User: The target, a copper chaperone from Bacteroidota, ends in an isoleucine that lies against two helices of a 94-residue minibinder. What surrounds it?

Target sequence: MIEIFKTNVQEKKQATTLVALLSDRFSDFSIGFDLEDCDKILRVEGRNINPSVIIETMQSQGYSCEILI

Starting binder: SAAEVGRMLARIRRSMSLADSLLNSLLANREFERAKNLLRKLERYFSANFVDVREVAGNDQEALRAIEELHREYLRLVAKFRKIIERKLAEQAQ

Folding the sequences together gives this model.
């Protein structure tokens, strides 16, 4: 399953750090950013994704994050 | 398992419902380019969910039938909004 989130992550260095952190916490998920998208998309693919936990993790790092669809 | 397929289909249906609501809201506010961009993201990312749930279903014919029913609903939703958005953008350009 894939979940996509709108974020305010602007820089590739920030995205790389967040991918590393999220991948460490959610080792069974495939995680990536699409920063070329106007919504600065966080893409999470895996089984039994809990969007609330993803959002809380992003917020703990100082970024906005909300389910896009 | 059949339970896992059921959970995946429920999530897909919730996402489709949310997308429908967001697209209607954007259209009602005459935000046609934003509606186009949202539909493009739906088309780009959402198809993987049907690939994934089919993989979980395996050879379960009842599950596969339910998946294909929902997939047809998805295709109808996309076609509906694509037609509306294309018309609105064309009218706006005149």
């Amino acid at each position: 399953m894939i979940e996509i989130f709108k974020t305010n992550v602007q820089e590739k260095k920030q995205a790389t750090t967040l991918v590393a952190l999220l991948s460490d916490r959610f080792s069974d998920f495939s995680i990536g950013f699409d920063l070329e998208d106007c919504d600065k998309i966080l893409r999470v693919e895996g089984r039994n994704i809990n969007p609330s936990v993803i959002i809380e993790t992003m917020q703990s790092q100082g970024y906005s994050c909300e389910i896009l669809i | 398992s059949a339970a896992e397929v059921g959970r995946m289909l429920a999530r897909i249906r919730r996402s489709m419902s949310l997308a429908d609501s967001l697209l209607n809201s954007l259209l009602a506010n005459r935000e046609f380019e934003r509606a186009k961009n949202l539909l493009r993201k739906l088309e780009r990312y959402f198809s993987a969910n049907f690939v994934d749930v089919r993989e979980v279903a395996g050879n379960d014919q009842e599950a596969l039938r339910a998946i294909e029913e929902l997939h047809r609903e998805y295709l109808r939703l996309v076609a509906k909004f694509r037609k509306i958005i294309e018309r609105k953008l064309a009218e706006q350009a005149q």

Reply: That residue, target I69, meets binder helices 1 and 2. The site also includes hydrophobic strand residues, such as target M1, I2 and I4, and acidic ones, such as target E3, D37 and D39. All structures and binding outcomes here are computational estimates, and none has been measured.

User: What's the binding outcome of the binder replacement Y45D?

Reply: A large predicted reduction, so the start remains the baseline. Y45 on helix 2 rests against target I2 and I4, whereas the aspartate variant cannot be placed reliably. A short, charged side chain probably suits this hydrophobic patch poorly.

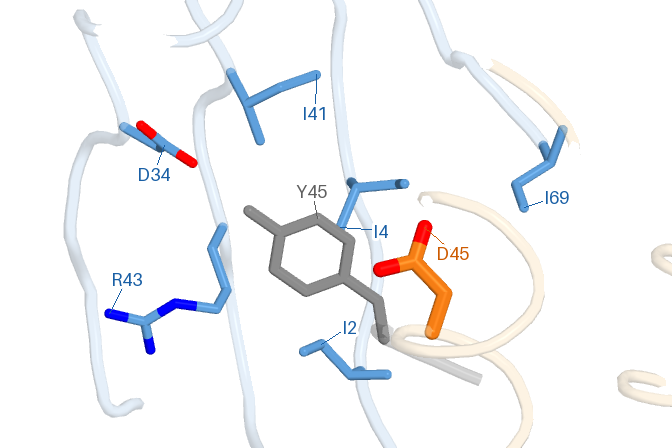
Y45D is laid onto the earlier pose near target I2, I4 and R43, with the old side chain gray, the new one orange and target residues blue. These views use one predicted model apiece and draw its polar contacts as dashes; the discussion ignores those that don't recur across predictions.

User: In which direction does L22R push binding?

Reply: Upward in the predictions, and it joins the baseline. On helix 1, L22 only grazes target L68 and I69. Arginine forms a salt bridge with target E66, hydrogen-bonds to the backbone of I67 and L68, and lies against L68, so its reach and charge both seem useful. Binder R34 also gains a salt bridge to target D39.

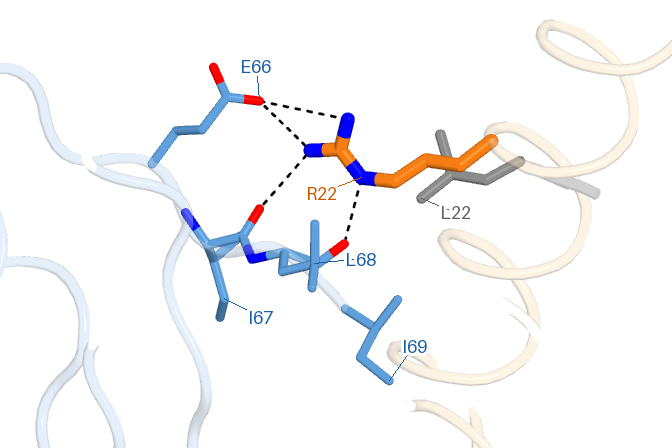
L22R is shown with target E66, I67, L68 and I69.

User: Classify the effect of F46I on binding as increased, decreased or unchanged.

Reply: Greatly increased, as modelled, and it is carried forward. F46 on helix 2 touches target I69, while isoleucine makes no lasting target contact here. The contacts don't explain the gain, though a smaller residue may let the helices settle better.

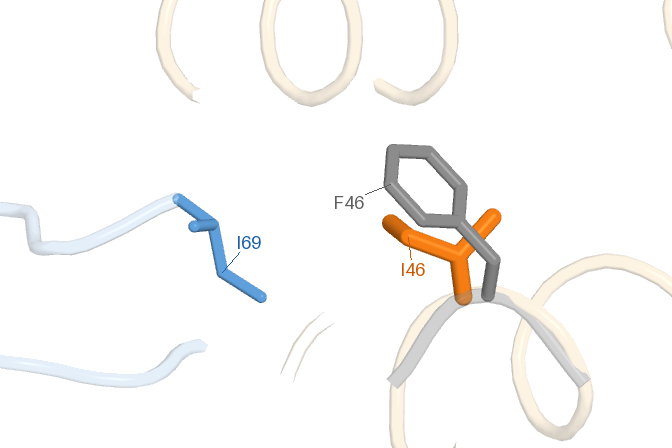
F46I is shown beside target I69.

User: Can I order R11Y without losing binding?

Reply: No, predicted binding drops, and the baseline stands. R11 on helix 1 touches target M1, pairs with E3 and hydrogen-bonds to the I69 backbone. Tyrosine keeps M1 and packs and hydrogen-bonds with E3, but loses the backbone bond, which may be the cost. New contacts from binder I12 to target M1, and binder R14 to target E3 and I67, apparently don't compensate.

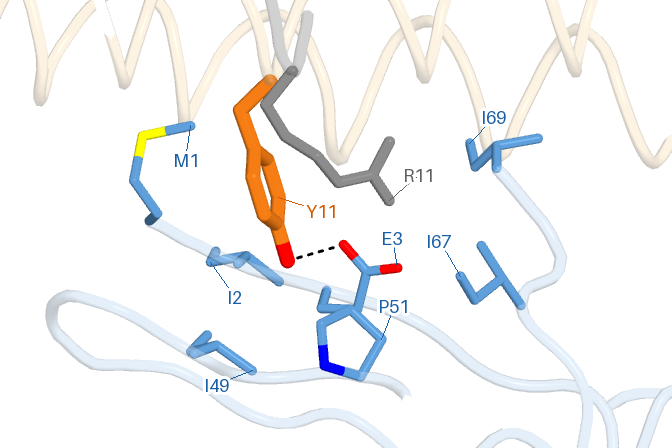
R11Y is shown near target M1, E3, I67 and I69.

User: What's the outcome of R11V/R22P?

Reply: A large reduction in computed binding, so the pair is set aside. Valine retains only target M1, with binder R14 taking over target E3. Proline gives up the contacts with target E66, I67 and L68, and may distort helix 1. Binder L18 also loses target I69, and binder R34 loses target D39. This variant alone cannot separate the replacements.

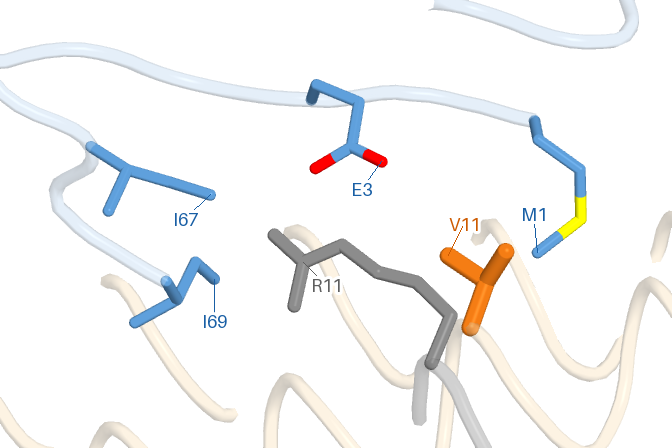
R11V, from R11V/R22P, is shown with target M1, E3, I67 and I69.

User: Which way does L18V push binding?

Reply: Downward, by prediction, so L18 stays. Either side chain reaches target I69 from helix 1, but the shorter valine may fill the space less well, and its branching is less favorable in a helix.

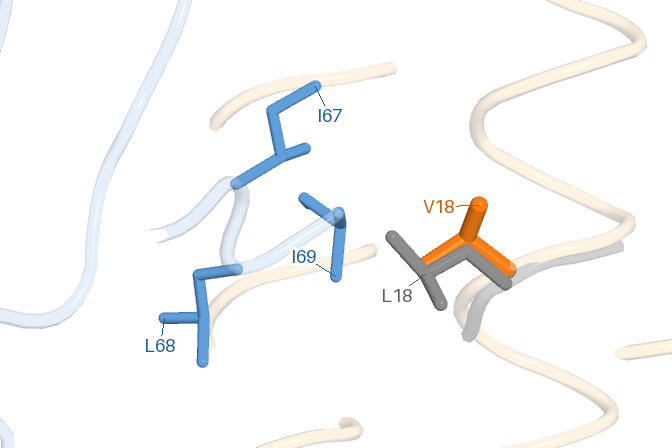
L18V is shown with target I67, L68 and I69.

User: How would you classify binding with I12A?

Reply: Decreased in the model, so I12 is kept. This helix 1 residue just brushes target M1, and alanine has no stable target contact. So light a touch hardly explains the loss; isoleucine may also support the binder's own packing.

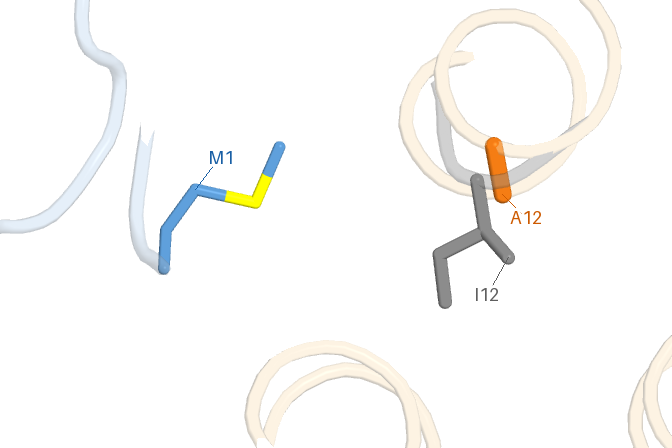
I12A is shown near target M1.

User: Can I order R11V alone without losing binding?

Reply: Yes, binding is expected to improve, and this becomes the baseline. Valine stays against target M1, while binder R14 takes over the salt bridge to target E3 and the bond to the I69 backbone, and also touches I67. The tyrosine variant lacks that backbone bond, which may explain the difference. The result also points to R22P as the damaging half of the earlier pair.

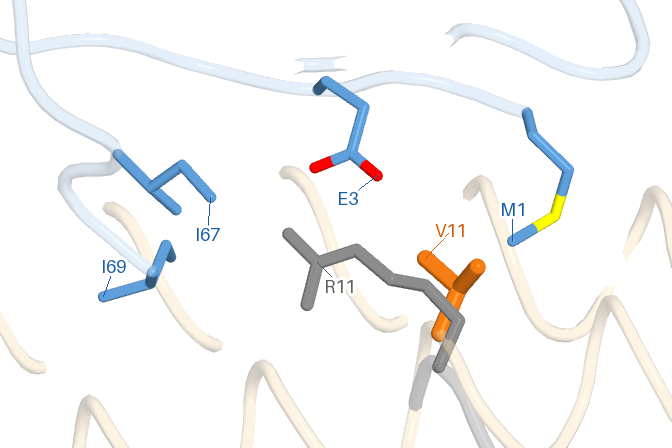
R11V is shown with target M1, E3, I67 and I69.

User: What's the binding outcome of R44I?

Reply: No meaningful predicted shift, so the baseline keeps R44. Neither residue engages the target consistently from this helix 2 position.

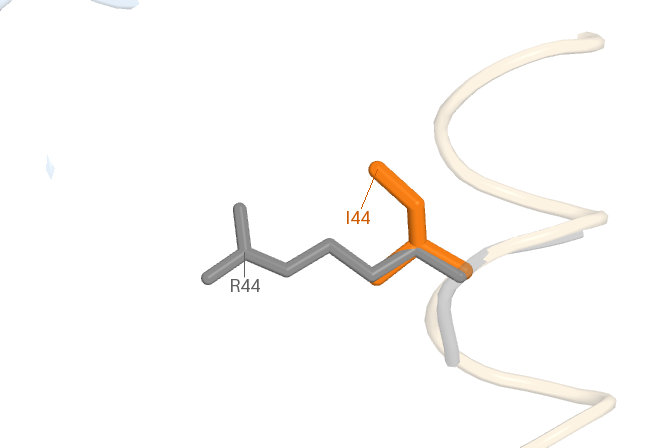
R44I is shown with no target residue close enough to draw.

User: In which direction does K41S move binding?

Reply: Downward, as computed, so it is not adopted. K41 on helix 2 forms salt bridges with target D37 and D39 and lies against D37, I41 and L68. Serine only skims the surface, and is probably too short to engage this acidic loop.

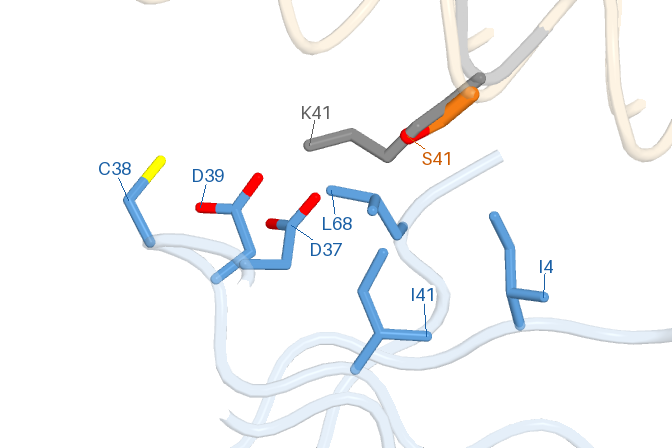
K41S is shown near target D37, D39, I41 and L68.

User: Is binding increased, decreased or unchanged with K41N?

Reply: Essentially unchanged in the predictions, and K41 stays. Asparagine trades lysine's salt bridges and packing for a hydrogen bond to target D37, and binder N37 bonds to that aspartate too. Taken with serine, this suggests that a polar contact with the loop matters more than positive charge itself.

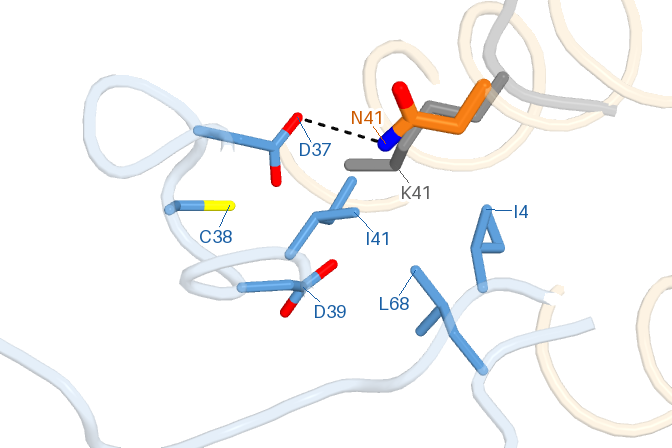
K41N is shown near target D37, D39, I41 and L68.

User: Can I order L26Y/L42V without giving up binding?

Reply: Yes, modelled binding improves, and both enter the baseline. Position 26 on helix 1 has no persistent target contact before or after. On helix 2, valine touches target I69 as leucine does, and binder I46 now reaches it too. Valine may allow a closer fit, but neither replacement can be credited alone.

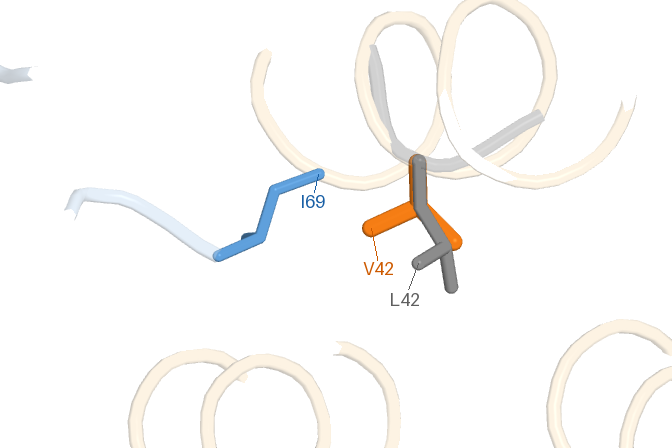
L42V, from L26Y/L42V, is shown beside target I69.

User: What's the outcome of M8S?

Reply: No meaningful shift in predicted binding, so M8 remains. Serine on helix 1 still touches target M1. Binder I12 joins it there, binder R7 hydrogen-bonds to target N48, and binder D52 no longer sits near the like-charged target E45. These adjustments may offset the smaller side chain.

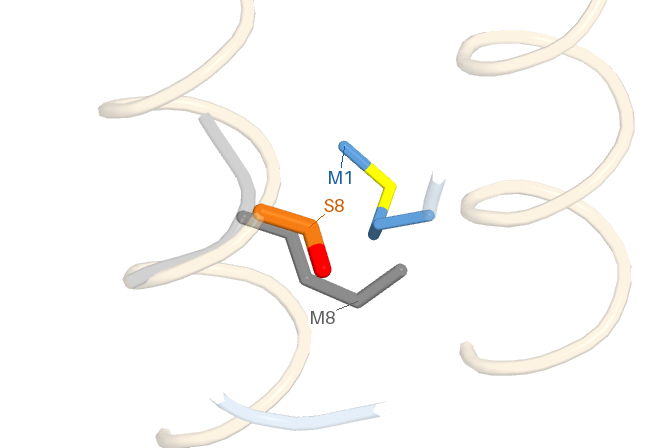
M8S is shown beside target M1.

User: Where does D20E push binding?

Reply: Nowhere; the prediction stays about level, and the baseline holds. Both acids lack a lasting target contact at this helix 1 position, so the extra length seems to offer nothing.

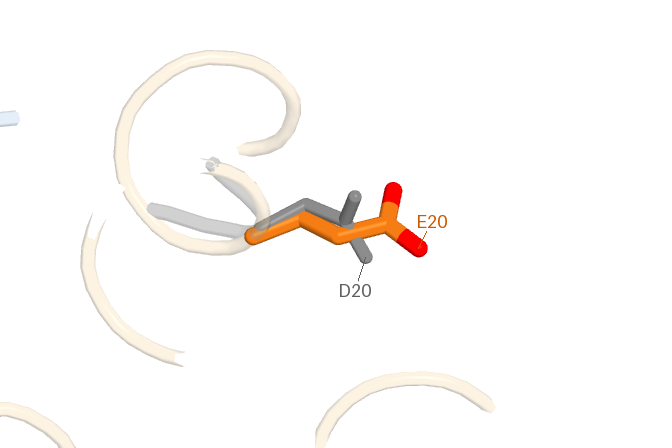
D20E is shown with no target residue near enough to include.

User: Classify the effect of R22M.

Reply: Decreased predicted binding, so R22 stays. Methionine still rests on target L68 but loses the E66 salt bridge and the backbone bonds. Binder L18 also loses target I67 and L68, and binder R34 loses target D39. As with leucine, hydrophobic contact appears to be no substitute for arginine's polar tip.

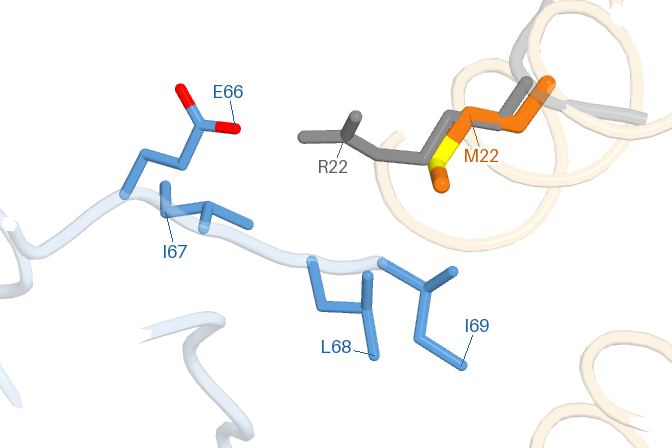
R22M is shown with target E66, I67, L68 and I69.

User: Can I order E69A in the binder without losing binding?

Reply: Yes, binding is expected to hold steady, though the baseline keeps glutamate. This position lies on helix 3, where neither side chain maintains contact with the target.

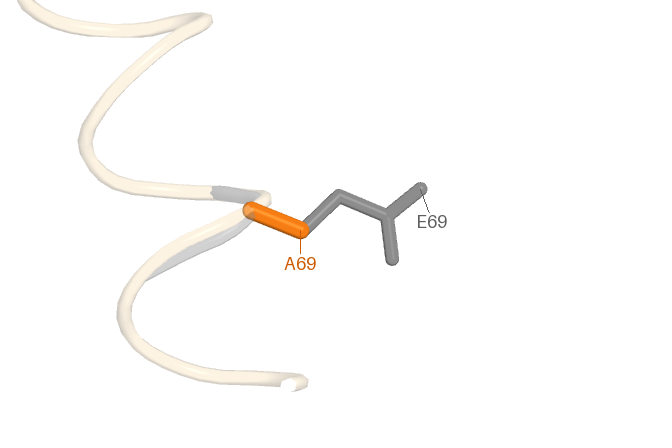
Binder E69A is shown with no target residue close enough to draw.

User: What's the binding outcome of R14S/Y45W?

Reply: A predicted reduction, so neither is kept. Serine on helix 1 loses arginine's contacts with target E3, I67 and I69. Tryptophan covers target I2, I4 and R43, as tyrosine does, and adds I69. Meanwhile binder S15 and I46 lose target I69, and binder D52 stops packing against target M1. Losing R14 is a plausible cause, but the larger ring may contribute.

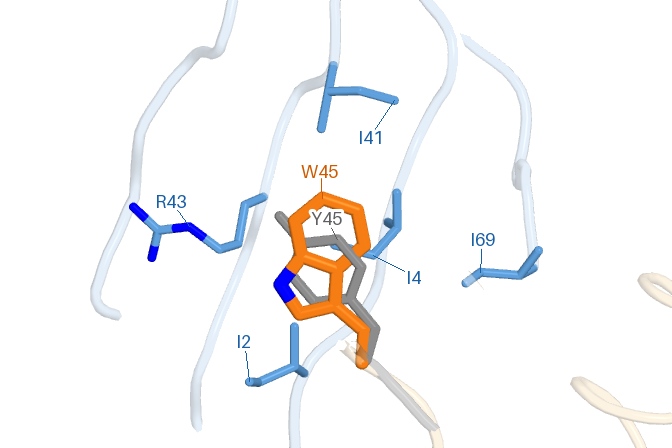
Y45W, from R14S/Y45W, is shown with target I2, I4, I41, R43 and I69.

User: Which variant ranks best overall?

Reply: The one carrying R11V/L22R/L26Y/L42V/F46I. Its predicted binding is far better than the start's, and its interface is modelled with confidence.

Final binder: SAAEVGRMLAVIRRSMSLADSRLNSYLANREFERAKNLLRKVERYISANFVDVREVAGNDQEALRAIEELHREYLRLVAKFRKIIERKLAEQAQ

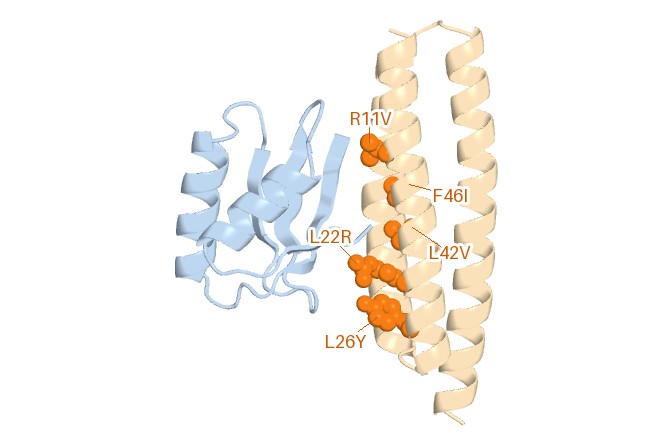
The final complex shows the target in pale blue and the binder in pale orange, with side chains that differ from the start as orange spheres.

User: What does this target want from a binder?

Reply: The predictions favor hydrophobic packing bordered by polar side chains that reach the target's acids and C-terminal backbone. Binder R22 serves target E66, I67 and L68, while binder R14, with valine at 11, serves target E3 and I69. Binder Y45 covers target I2 and I4, and lysine or asparagine at binder 41 engages target D37. Around target I69, the favored set is aliphatic: binder L18, V42 and I46, although V42 is only assessed together with Y26.

In the binder, the predictions disfavor aspartate at 45, phenylalanine at 46, tyrosine at 11, and leucine, methionine or probably proline at 22. They also disfavor the shortening in I12A, L18V and K41S, while the replacements tried at 8, 20, 44 and 69 make little difference.